Designing a minibinder against an XRE family transcriptional regulator

The surface covered by this minibinder, on an XRE family transcriptional regulator from Pseudomonadota, combined a hydrophobic patch rich in leucine with a more polar stretch of charged and hydroxyl-bearing side chains. The 93-residue binder lay across it with its second and third helices.

Target sequence: MKNVAEQEALPLVVVMEIGRALKVCRSAKKLSLDELAERAGLSQSYLSMIESGKREPTLSSIEKVSTALGVPTPILLFLAAEKDELKGLDEETSRRLAEAVLDVVRG

Starting binder: DEDEDEDEEYMSEEEYERLWERHEKKMLKFEKKEGKKLMKKLKKFMKKTGIKLPKLIQIIIVKLALLKTDRAKDKQFQKDVEKEIERRKAAAQ

All structures and outcomes here are computed predictions, plausible but untested by experiment. Each candidate was made from, and compared with, the best design so far, called the reference.

The first candidate combined E31I, P54M, L64M and D70Y, and predicted affinity decreased. Binder E31 and D70 had hydrogen bonded to the backbone of target L59 and S60, respectively, while binder P54 and L64 touched the hydrophobic patch. Isoleucine cannot make that bond and tyrosine is much bulkier than aspartate, but without a reliable model of the complex the cause remained uncertain.

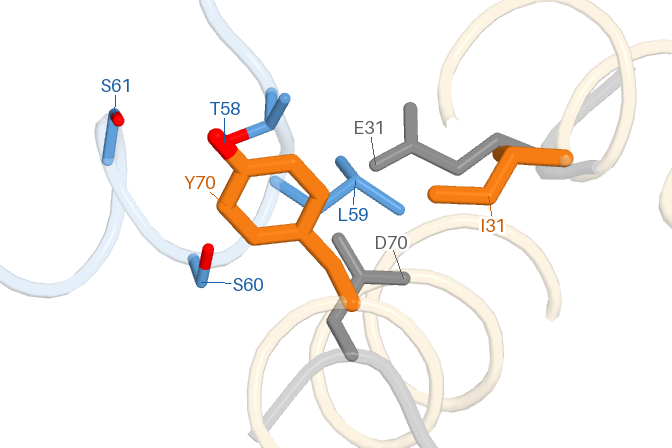
Binder D70Y and E31I laid onto the reference pose near target T58, L59 and S60, with old side chains gray, new ones orange and target residues blue. Here and below, any dashes link polar atoms that lie close in one sampled model; some don't hold up in repeat predictions, and the text doesn't count them.

With E24R, I59V, K63Q and D74N, predicted affinity fell sharply. On helix 2, binder E24 had formed a hydrogen bond with target Y46 and a salt bridge with target R55, so arginine may have introduced repulsion. The other replacements all altered contact residues on helix 3, and the candidate could not be placed reliably.

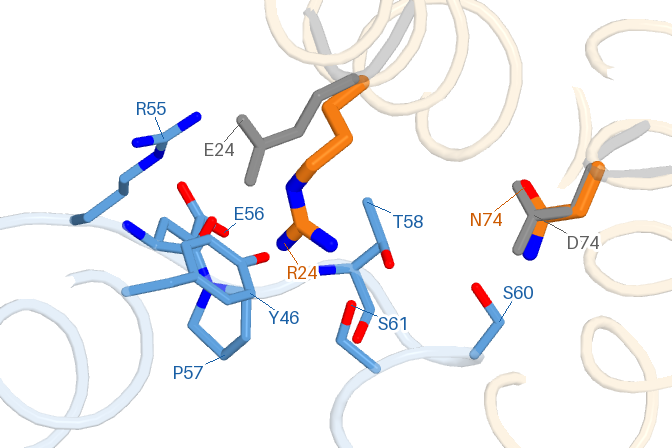
Binder E24R and D74N overlaid on the reference pose near target Y46, R55 and S60.

E17R, E24R, L67R and D70P together lowered predicted affinity. Binder L67 had rested against target L59 and E63, and binder D70 had bonded to the target backbone nearby. No dependable pose emerged, though a charge beside leucine and a proline within helix 3 were both plausible liabilities.

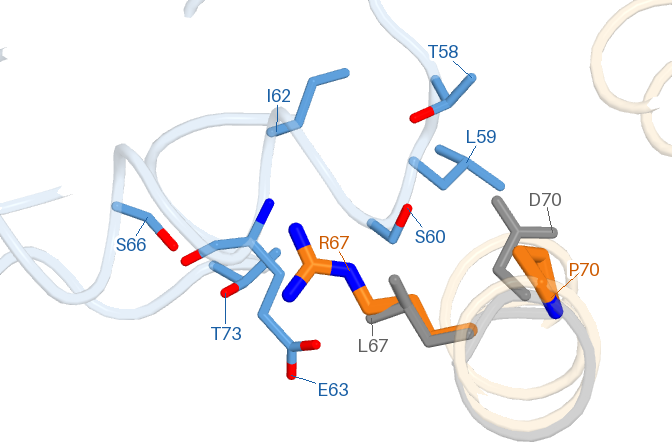
Binder L67R and D70P overlaid on the reference pose near target L59, S60 and E63.

Predicted affinity also decreased with E31Q and I60R. Binder I60 had lain against target F78, an aromatic ring in the hydrophobic patch, where burying arginine could be costly. Glutamine also removed the charge from the binder's backbone-bonding E31. The new contacts were unresolved.

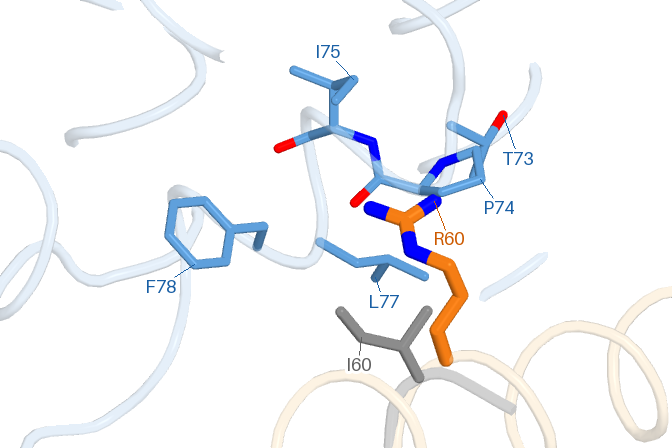
Binder I60R overlaid on the reference pose near target P74, L77 and F78.

Pairing K63A with D70Q reduced predicted affinity. The long side chain of binder K63 had reached target L59 and L77, which alanine probably could not do, and glutamine may have been too long to preserve the backbone bond of binder D70. The model offered no trustworthy arrangement to check either idea.

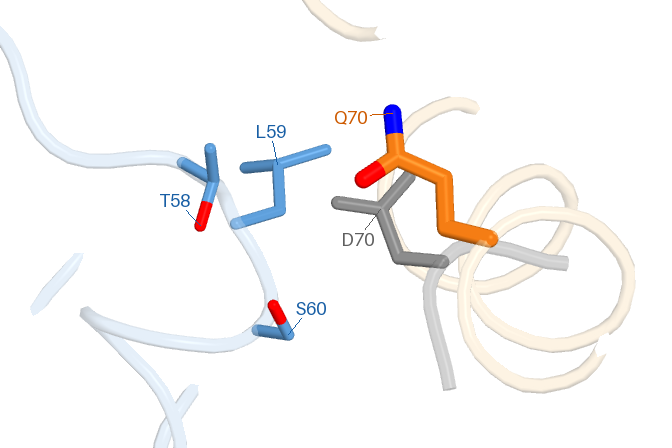
Binder D70Q overlaid on the reference pose near target T58, L59 and S60.

Next came I59K, K63I, D70H and R71K, for which predicted affinity went down. All sat on helix 3, where binder I59 had touched target E85 and binder R71 had paired with target E63. Lysine could in principle suit either acidic partner, but no convincing complex showed such pairing.

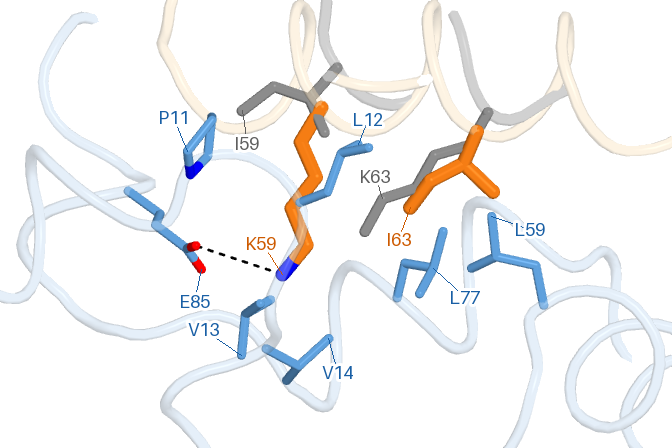
Binder K63I and I59K with target L12, L59, L77 and E85.

The candidate carrying I59R and I60F lost predicted affinity. The binder's isoleucines had contacted target E85 and F78, respectively. Arginine near glutamate and phenylalanine near another ring look complementary, so the added bulk may have been the obstacle, although the binder's placement was uncertain.

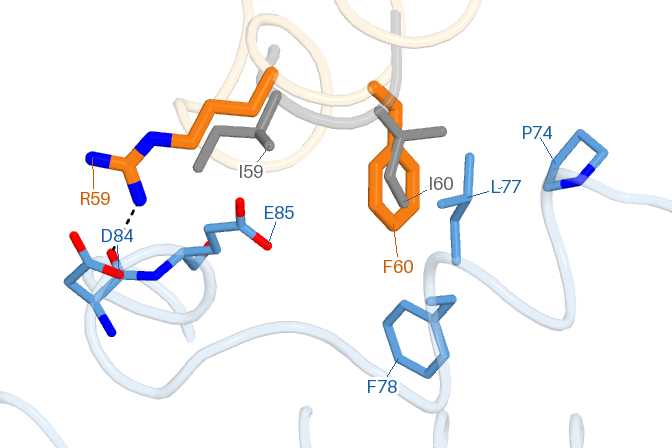
Binder I60F and I59R with target P74, F78, D84 and E85.

K32R alone left predicted affinity essentially unchanged. Binder K32, on helix 2, had no steady partner, whereas arginine formed a salt bridge with target E56. Surface salt bridges often barely repay the cost of displacing water, which may have applied here. The starting design remained the reference.

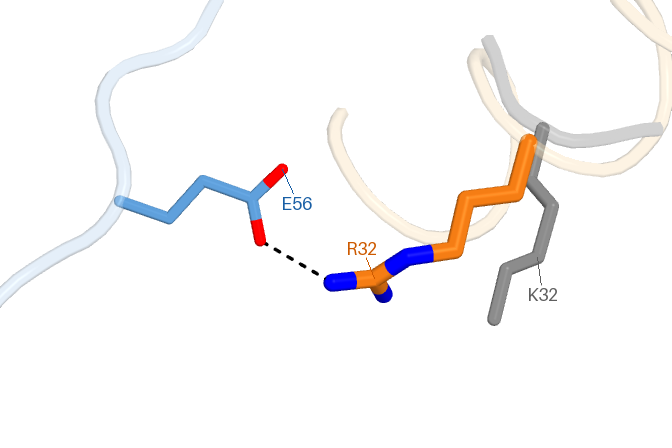
Binder K32R with target E56.

E24V alone increased predicted affinity. Valine gave up the hydrogen bond to target Y46 and the salt bridge to target R55, but sat against target Y46 and T58. Binder W20, a helical turn away, now settled on target L42 and Y46, while binder P54 lost touch with target L89. Compact nonpolar packing around the tyrosine apparently outweighed the polar bonds. This candidate became the reference.

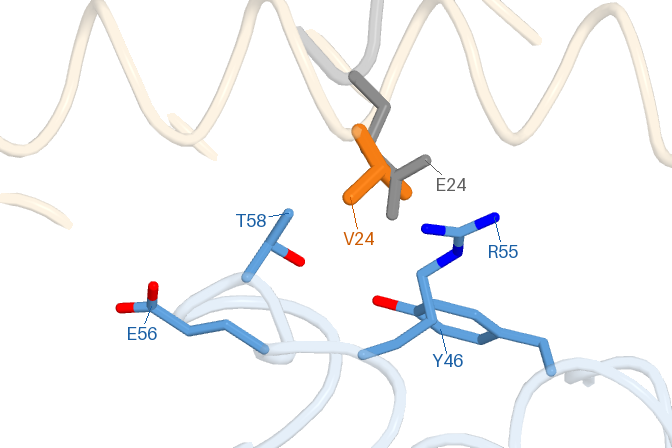
Binder E24V with target Y46, R55, E56 and T58.

On that background, L67S caused a large decrease in predicted affinity. Binder L67 had covered target L59 and E63 from helix 3. Small, polar serine probably left that surface poorly filled, and the model no longer settled on a binding mode.

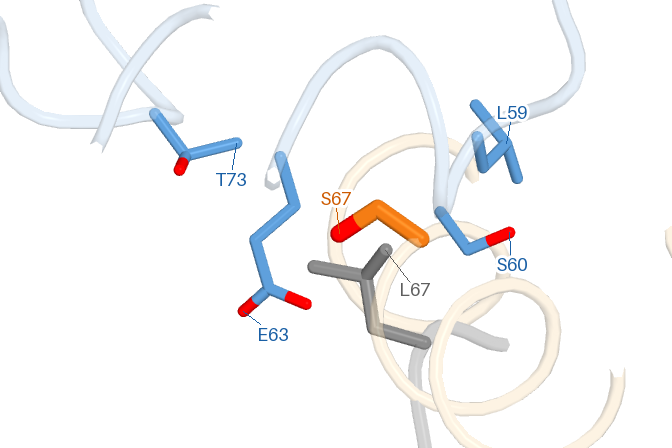
Binder L67S overlaid on the reference pose near target L59, S60 and E63.

Predicted affinity dropped steeply with W20H and K63M. Histidine offered less surface than binder W20 had spread over target L42 and Y46, and methionine could not keep the salt bridge that binder K63 made to target E85 in this reference. With no reliable pose, this candidate could not separate the two effects.

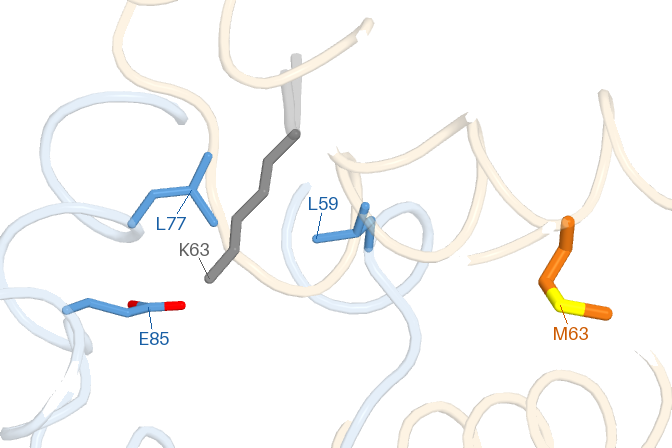
Binder K63M overlaid on the reference pose near target L59, L77 and E85.

The single replacement E31D greatly reduced predicted affinity. Binder E31 had lain along target T58 and L59 while bonding to the latter's backbone. Aspartate keeps the charge but is one carbon shorter, so reach was the likely issue, though its own contacts could not be established.

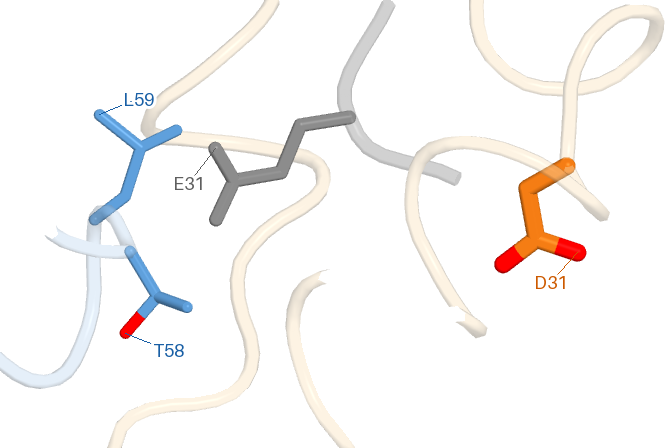
Binder E31D overlaid on the reference pose near target T58 and L59.

Combining W20H, L28F, I59K and K63M sent predicted affinity far down. This repeated the earlier pair, enlarged binder L28 where it had fitted against target E56 and T58, and put a lysine near target E85. The additions did not restore a credible complex.

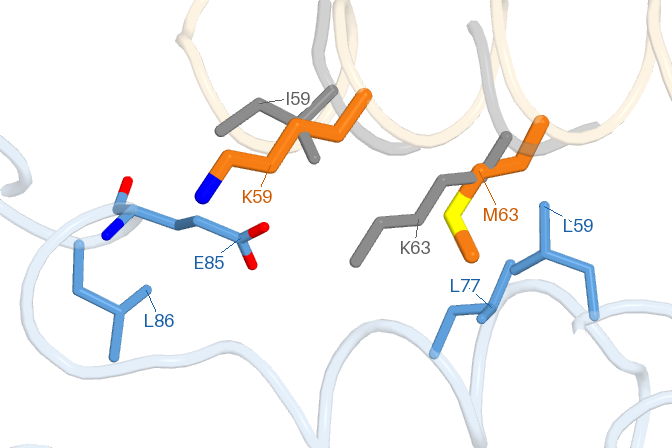
Binder K63M and I59K overlaid on the reference pose near target L59, L77 and E85.

For E17Y with L28N, predicted affinity was much lower. In the reference, binder E17 hydrogen bonded to target S43, and binder L28 lay against target E56 and T58. A bulky ring could have disrupted the former contact and a polar amide the latter, but the new geometry was undetermined.

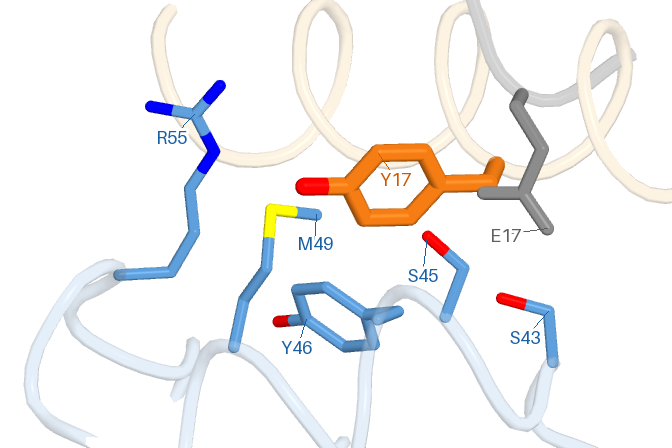
Binder E17Y overlaid on the reference pose near target S43, Y46 and R55.

Combining E2L, E21D, K32R and K63M raised predicted affinity. Binder M63 lost lysine's salt bridge to target E85 but kept target L59 and L77 and added target I62 and T73. Binder D21 retained a salt bridge to target R55, binder R32 only grazed target L10, and binder L2 had no steady contact. Other contacts shifted in both directions. Flexible, nonpolar methionine plausibly suited its largely hydrophobic surroundings, although no candidate isolated it, and its presence here cast suspicion on W20H in the earlier losses. All four replacements were carried forward.

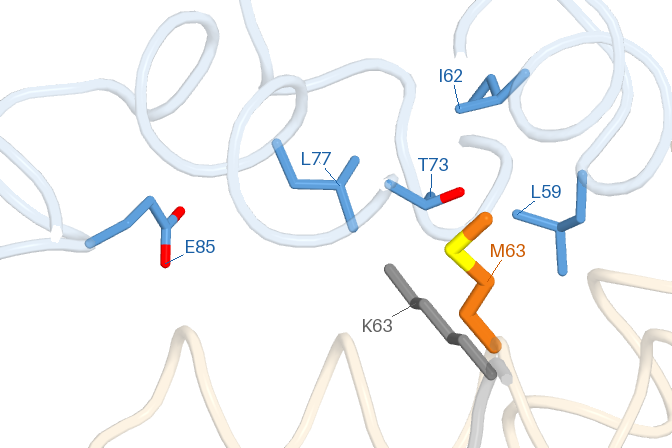
Binder K63M with target L59, I62, T73, L77 and E85.

A large fall in predicted affinity followed V62L and D70I. Binder V62 had touched target L12, and binder D70 had nestled against target S60 and bonded to its backbone. An isoleucine side chain cannot supply that bond, and leucine may have crowded target L12, but no secure pose distinguished these explanations.

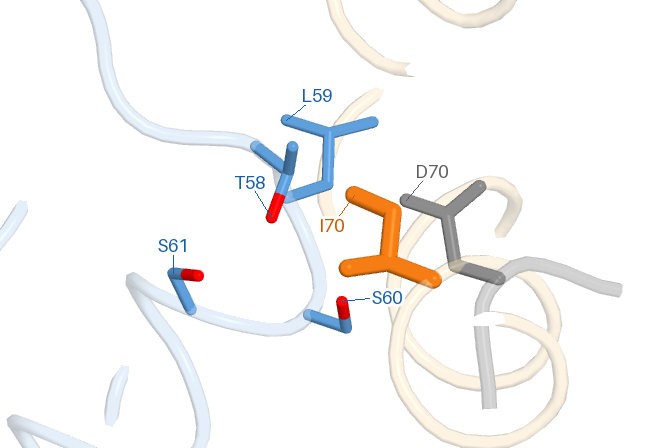
Binder D70I overlaid on the reference pose near target T58, L59 and S60.

With R18E, D21E, V24E and I59T, predicted affinity decreased greatly. Binder E24 regained its polar bonds to target Y46 and R55, yet binder W20 came away from target L42 and Y46, and binder E17 lost target S43. Binder E21 only brushed target R55, and binder E18 and T59 had no steady partners. This mirrored E24V, suggesting that glutamate at binder position 24 hindered the tryptophan's packing, though the other replacements may have contributed.

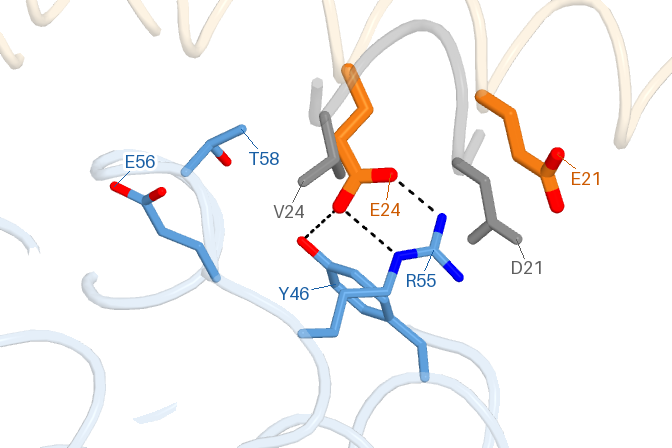
Binder V24E and D21E with target Y46, R55, E56 and T58.

L28N by itself cut predicted affinity sharply. Asparagine is close to leucine in size but polar, so the contact with target E56 and T58 probably depended on a nonpolar surface. The binder could not be positioned with confidence, and the result showed that a large loss did not require E17Y.

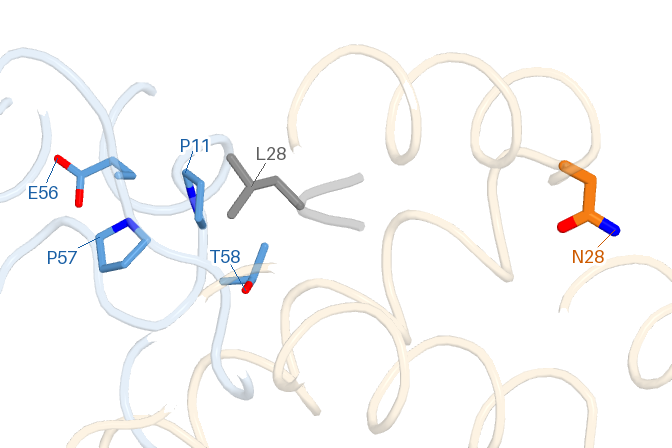
Binder L28N overlaid on the reference pose near target E56, P57 and T58.

Predicted affinity increased with D1T and K73M, and both were kept. Binder T1, in the terminal loop, touched target S43, where aspartate had made no steady contact, while binder position 73 had no steady partner before or after. Elsewhere, binder L56 traded target A81 for L77, binder I59 met target M16, binder D70 regained a bond to the backbone of target L59, and binder M63 lost target L77. These scattered shifts did not clearly explain the gain.

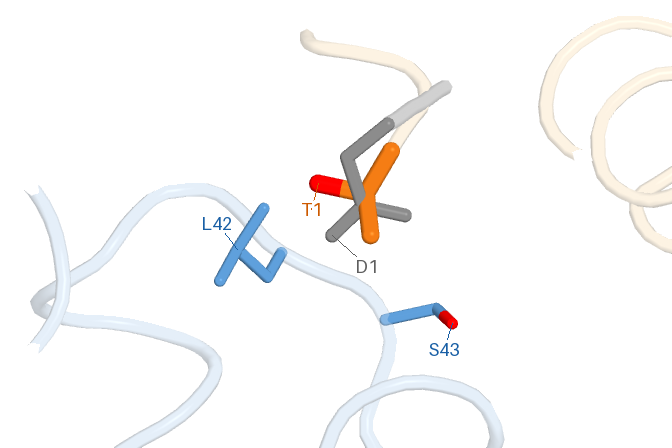
Binder D1T with target L42 and S43.

That candidate was the best overall, with predicted affinity far above that of the start. It carried D1T, E2L, E21D, E24V, K32R, K63M and K73M.

Final binder: TLDEDEDEEYMSEEEYERLWDRHVKKMLKFERKEGKKLMKKLKKFMKKTGIKLPKLIQIIIVMLALLKTDRAMDKQFQKDVEKEIERRKAAAQ

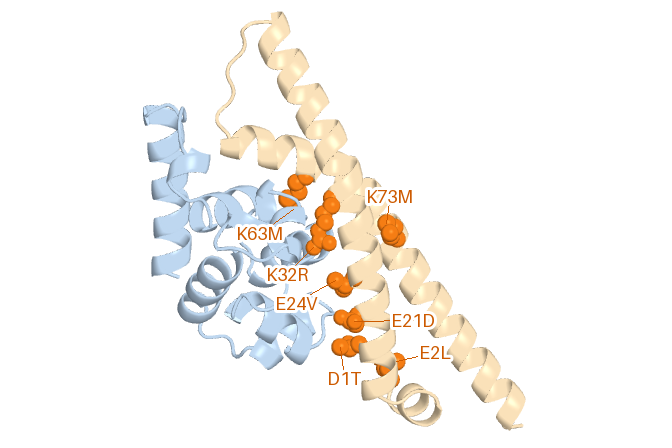
The final complex, with the target pale blue, the binder pale orange and side chains that differ from the start as orange spheres.

Taken together, the predictions favored a close fit around target T58, L59 and S60. Single replacements gave the clearest evidence: the binder did best with glutamate's full reach at position 31 and with leucines at 28 and 67, rather than a shorter acid or polar substitutes. Binder D70 bonded to the same stretch of target backbone, and every candidate that replaced it lost predicted affinity, though always alongside other changes.

Around target L42 and Y46, the predictions favored a small nonpolar valine at binder position 24 and probably the large ring of binder W20, with an acidic residue at binder position 21 facing target R55. On helix 3, the best design presented nonpolar L56, I59, I60, V62, M63 and L66 to the hydrophobic surface, while binder R71 and D74 paired with target E63 and K64. Candidates that put positive charges at binder positions 24, 59, 60 or 67 all fared worse, albeit in combinations. The predictions argued against sacrificing nonpolar packing or backbone hydrogen bonds for an extra salt bridge.